The target is the sulfur carrier subunit of molybdopterin synthase from Actinomycetes, a protein that helps make the molybdenum cofactor. The site covers its C-terminal tail and the neighboring strands, helices and loops.

Target sequence: MQVHFFAAARSAAGTAQLSVPLAELSSATLGALIEHLGQSLEGTTPSGLTLAQVMEQCSFLVNGARSDAQAPLQDTDRVDVLPPFAGG

Starting antibody Fv: VH: EVQLVESGGDLVKPGGSLKLSCAASRFTDDFVGFSWVRQTPDKRLEWVATIEVELGETYYPDSVKGRFTISRDNAKNTLYLQMSSLRSEDTAMYYCARHDKPGMAYWGQGTSVTVSS VL: DVVMTQTPLSLPVSLGDQASISCRSSQSLQDGKGNNILHWYLQKPGQSPKVLMYKVSNRYSGVSDRFSGSGSGTDFTLKISRVEAEDLGVYFCSQDTILSITFGAGTKLELK

Antibody residues are labeled heavy or light and numbered sequentially along each chain; all others belong to the target. Every structure and binding change here is computed, with nothing measured in the lab.

## Heavy Lys101

With tryptophan in place of heavy Lys101, predicted affinity decreases. The lysine only grazes Ala86, and the mutant cannot be placed reliably on the target, so contacts offer no explanation. Lysine stays.

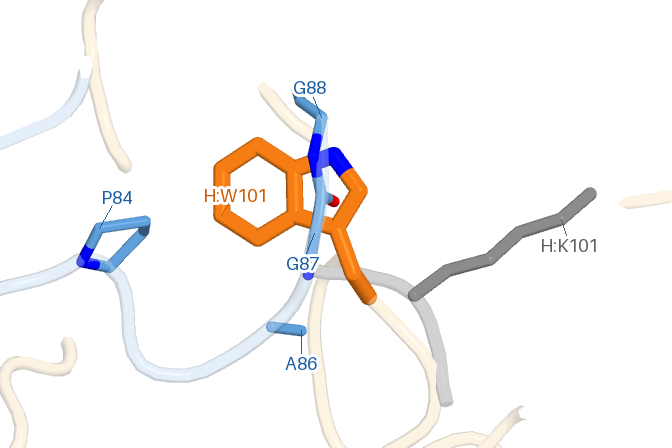
Tryptophan (orange) in place of heavy Lys101 (gray), overlaid on the earlier pose beside target Pro84, Ala86, Gly87 and Gly88 (blue). Only one of the repeated predictions is pictured each time, with dashes for its possible hydrogen bonds; only those that persist from model to model count as bonds in the text.

## Heavy His99 and light Gly32

Phenylalanine in place of heavy His99, together with leucine in place of light Gly32, has a favorable predicted effect on binding. The new ring rests against Phe85, as histidine does. Where glycine just brushes Cys58, leucine reaches Phe60, Asp68 and Ala69, although light Asp96 loses touch with Phe85. Added nonpolar packing may explain the gain, but neither substitution can take sole credit. Both enter the working design.

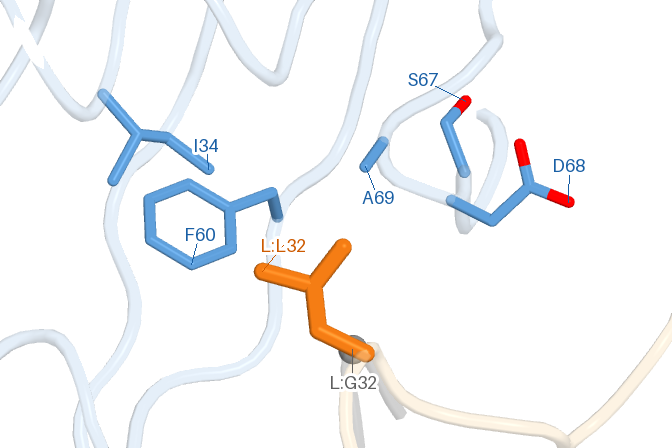
Leucine in place of light Gly32, with target Ile34, Phe60, Asp68 and Ala69.

## Heavy Leu55

With tyrosine in place of heavy Leu55, the binder is expected to track the working design closely. Leucine contacts Ala7 and Arg10; tyrosine spreads over Ala7, Ala8, Ser11 and Pro46. Meanwhile, heavy Glu54 loses its Ala8 contact and its hydrogen bond to Ser11, perhaps canceling any benefit. Leucine stays.

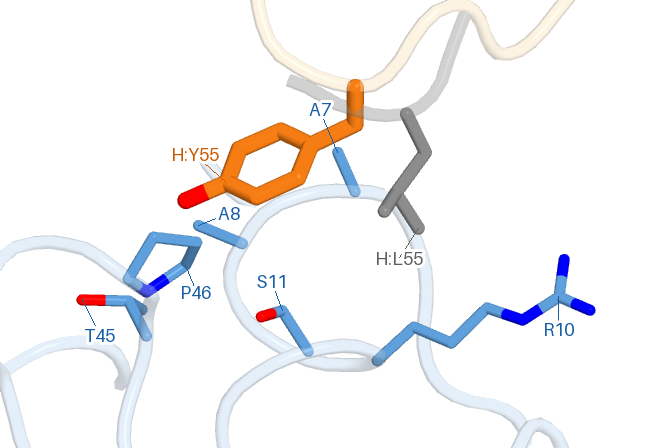
Tyrosine in place of heavy Leu55, with target Ala7, Ala8, Arg10, Ser11 and Pro46.

## Light Leu29 and Ile101

In the mutant with arginine in place of light Leu29 and leucine in place of light Ile101, predicted recognition is far poorer than in the working design. The original residues only skim Arg66 and Phe85, respectively, and no dependable binding arrangement emerges. A positive charge near Arg66 could be repelled, but the two effects cannot be separated. Both substitutions are dropped.

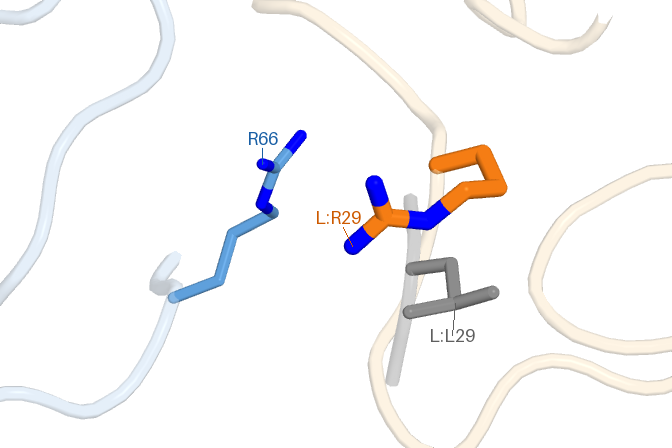
Arginine in place of light Leu29, with target Arg66.

## Light Ile98

As a result of putting valine in place of light Ile98, computed affinity falls. The shorter side chain keeps Phe85 but trades Leu82 for Pro83, and the backbone of light Asp96 loses its hydrogen bond to Arg66. That lost bond may contribute, and isoleucine stays.

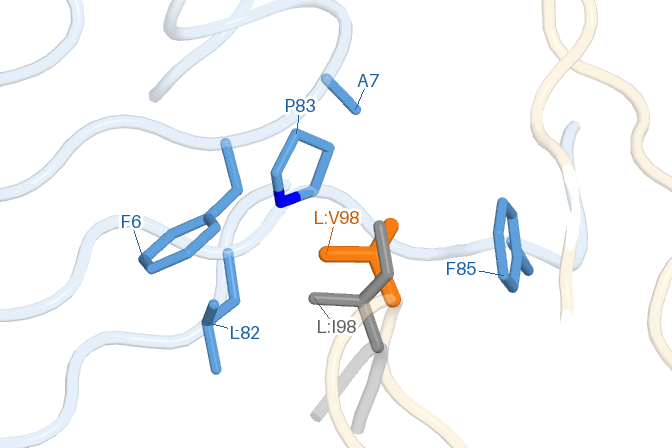
Valine in place of light Ile98, with target Leu82, Pro83 and Phe85.

## Light Ile98 again

Methionine in place of light Ile98 is neutral for predicted binding. It also trades Leu82 for Pro83 and keeps Phe85, while additionally reaching Ala7. Losing Leu82 therefore seems insufficient to explain the valine result; side-chain size may matter more. The working design keeps isoleucine.

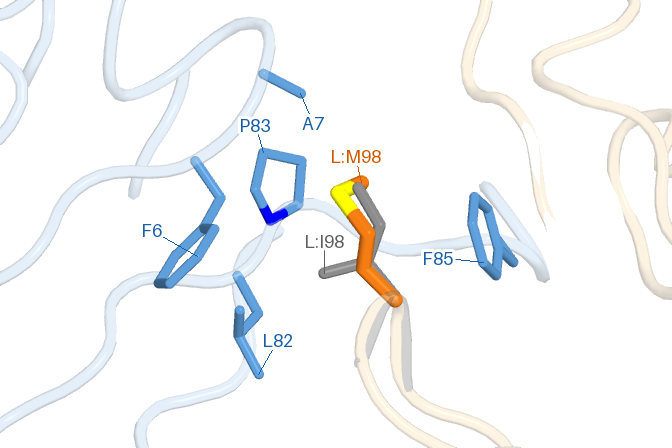
Methionine in place of light Ile98, with target Ala7, Leu82, Pro83 and Phe85.

## Light Thr97

With isoleucine in place of light Thr97, the binder is predicted to outbind the working design by a wide margin. Threonine lies against Leu82, whereas isoleucine lies against Arg66 and hydrogen bonds through its backbone to Ser59.

The whole antibody shifts, bringing heavy Phe31 onto Pro46 and Ser47, and heavy Trp47 onto Phe85. In exchange, heavy Glu54 loses its bond to Ser11, heavy Leu55 leaves Ala7, and light Leu32 leaves Asp68. Replacing a hydroxyl with hydrocarbon appears to favor a different overall fit. Isoleucine is carried forward.

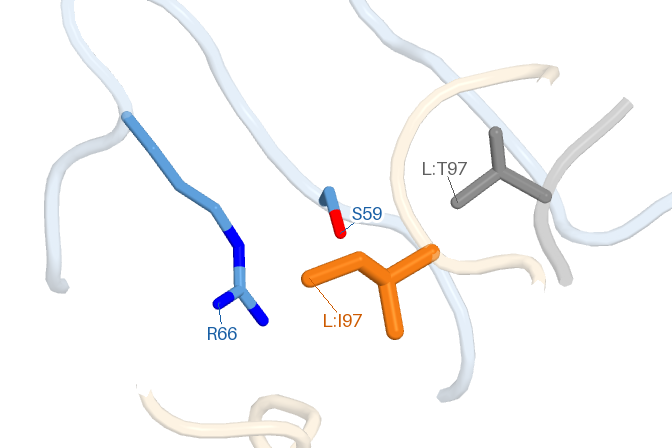
Isoleucine in place of light Thr97, with target Ser59 and Arg66 and the old binder overlaid on the new pose.

## Heavy Pro102

In the mutant with isoleucine in place of heavy Pro102, modeled recognition is much poorer. Proline sits against Ala86, Gly87 and Gly88 at the tip of the tail, while the mutant yields no trustworthy complex. The proline ring may hold this loop in a shape that receives the tail, and it stays.

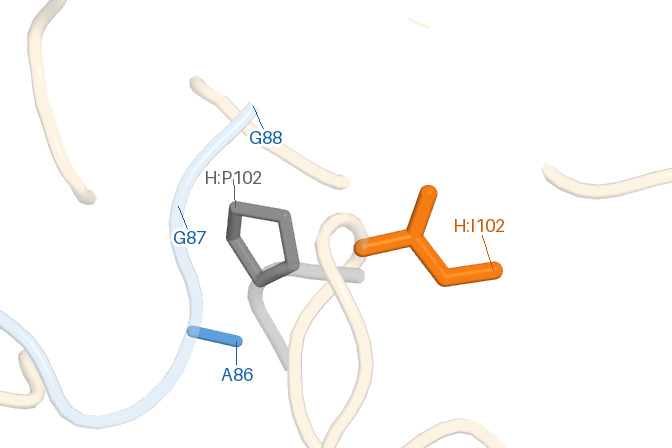
Isoleucine in place of heavy Pro102, overlaid on the earlier pose beside target Ala86, Gly87 and Gly88.

## Light Asp31

Asparagine in place of light Asp31 raises predicted affinity. Both residues touch Gln57, but asparagine also hydrogen bonds to the backbone of Gln57 and Gly88. Its neutral amide can donate hydrogen bonds, which probably suits these oxygen-rich surroundings better than a carboxylate.

Nearby, light Leu32 gains contact with Glu56, and backbone hydrogen bonds join light Leu32 to Cys58 and light Lys33 to Glu56. The losses include the salt bridge from light Lys33 to Glu56. Asparagine joins the working design.

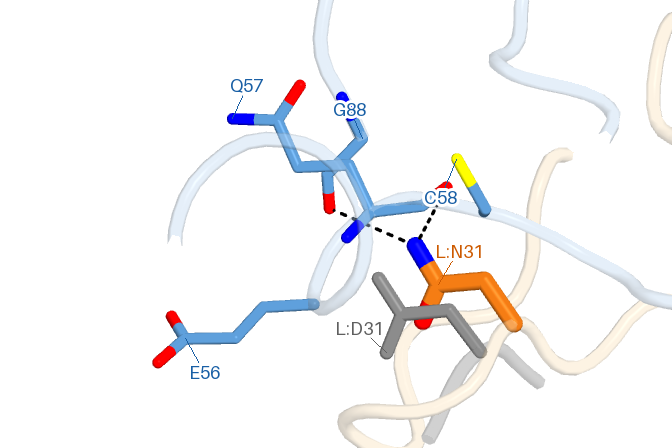
Asparagine in place of light Asp31, with target Glu56, Gln57, Cys58 and Gly88.

## Heavy Lys101 again

Leucine in place of heavy Lys101 is strongly unfavorable for computed binding. Either side chain scarcely meets Ala86. Elsewhere, light Gln27 loses its hydrogen bond to Arg66 and light Asn31 its bond to Gly88, while light Leu32 trades Ile34 for Asp68 and light Asn35 gains a bond to Gln57. Since tryptophan also fares poorly, lysine's charge or polarity may support the interface indirectly. It is retained.

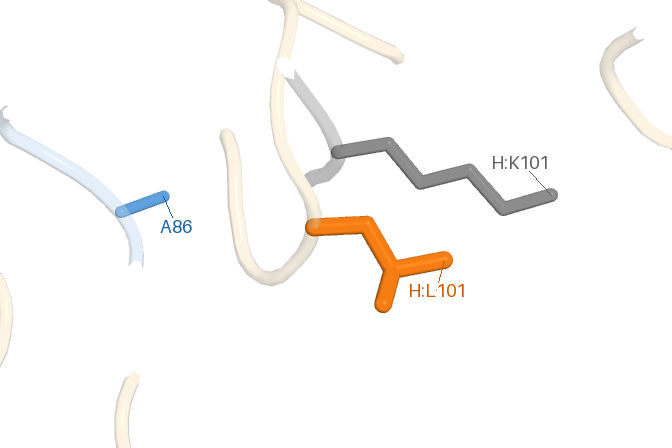
Leucine in place of heavy Lys101, with target Ala86.

## Light Leu32

With valine in place of light Leu32, the binder is expected to underperform the working design. Valine keeps Ile34 and Phe60 and picks up Asp68, but gives up Glu56 and the backbone bond to Cys58. Light Lys33 loses its backbone bond to Glu56, and light Asn31 releases Gly88 while bonding to Glu56 and Cys58. A shorter side chain, branched close to the backbone, may seat this loop less well. Leucine stays.

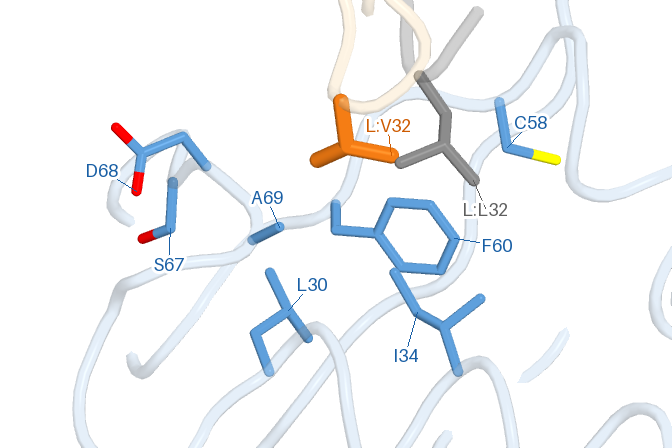
Valine in place of light Leu32, with target Ile34, Cys58, Phe60 and Asp68.

## Heavy Thr50 and Glu52

In the mutant with valine in place of heavy Thr50 and methionine in place of heavy Glu52, predicted recognition roughly equals that of the working design. Valine preserves the Phe85 contact, and methionine keeps Ala7 while adding Phe85. Heavy Glu54 gains a hydrogen bond to Ser11 as heavy Leu55 leaves it. This patch seems to tolerate more hydrocarbon without rewarding it, and neither substitution is kept.

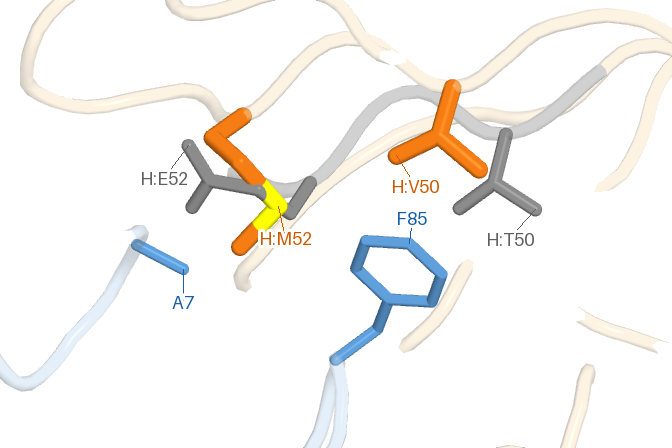
Valine in place of heavy Thr50 and methionine in place of heavy Glu52, with target Ala7 and Phe85.

## Light Leu99

With arginine in place of light Leu99, modeled affinity decreases. Leucine nestles among Phe6, Leu82 and Phe85. Arginine keeps the latter two and hydrogen bonds to the backbone of Pro83 and Pro84, but loses Phe6, and heavy Trp47 comes off Phe85. The new bonds probably fail to repay the cost of putting a charge in a hydrophobic patch. Leucine remains.

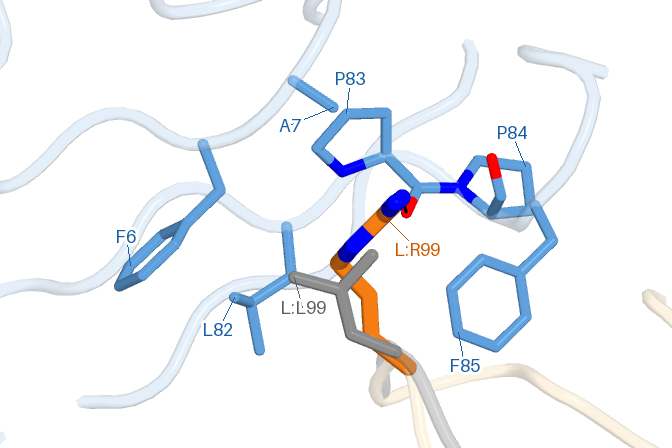
Arginine in place of light Leu99, with target Phe6, Leu82, Pro83, Pro84 and Phe85.

## Heavy Pro102 again

Valine in place of heavy Pro102 has a strongly unfavorable predicted effect. Proline touches Gly87, whereas valine makes no consistent contact. Despite some new contacts elsewhere, Gly88 loses its hydrogen bonds from light Asn31 and Asn35 and its packing with light Ile37. Alongside the isoleucine result, this suggests that hydrophobicity cannot replace proline's geometry. Proline stays.

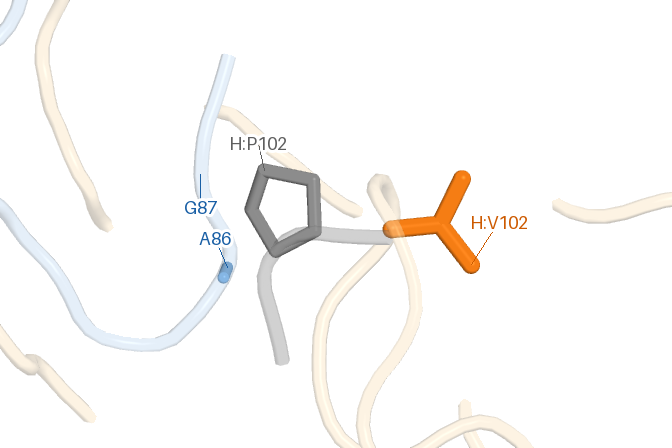
Valine in place of heavy Pro102, with target Ala86 and Gly87.

## Heavy Phe99

With methionine in place of heavy Phe99, the binder is predicted to fall short of the working design. Methionine keeps Phe85 but loses Ala86, and light Asn31 no longer bonds to Gly88. A rigid ring may support the tail better than a flexible chain, so phenylalanine stays.

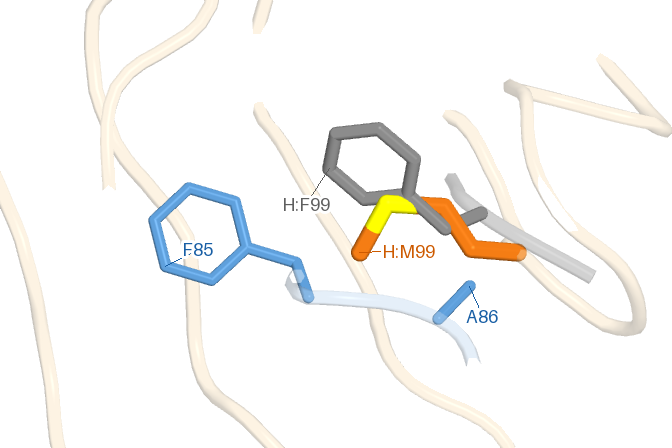
Methionine in place of heavy Phe99, with target Phe85 and Ala86.

## What this target wants

The best design carries phenylalanine in place of heavy His99, asparagine in place of light Asp31, leucine in place of light Gly32 and isoleucine in place of light Thr97. It is predicted to bind far better than the starting antibody, through a confidently modeled interface.

Final sequence: VH: EVQLVESGGDLVKPGGSLKLSCAASRFTDDFVGFSWVRQTPDKRLEWVATIEVELGETYYPDSVKGRFTISRDNAKNTLYLQMSSLRSEDTAMYYCARFDKPGMAYWGQGTSVTVSS VL: DVVMTQTPLSLPVSLGDQASISCRSSQSLQNLKGNNILHWYLQKPGQSPKVLMYKVSNRYSGVSDRFSGSGSGTDFTLKISRVEAEDLGVYFCSQDIILSITFGAGTKLELK

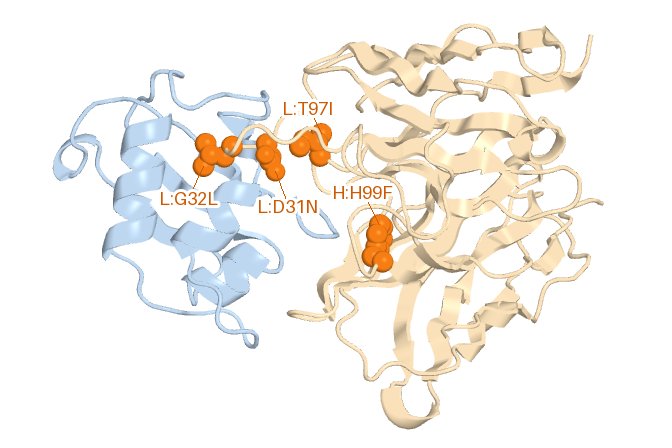
The final complex, with the target pale blue, the binder pale orange and the substituted side chains as orange spheres.

The predictions favor a nonpolar cradle around Phe85 and Leu82, with phenylalanine at heavy 99, leucine at light 99, and isoleucine or methionine at light 98. They also favor isoleucine at light 97 beside Ser59 and Arg66, and leucine at light 32 against Ile34 and Phe60. The tail's tip appears best held by proline at heavy 102 and a neutral hydrogen bond donor at light 31.

Heavy 50, 52 and 55 show some latitude. The predictions argue against shortening light 32 or 98 to valine, putting arginine at light 99, replacing heavy Pro102, or making heavy Lys101 hydrophobic, however little that lysine touches the target.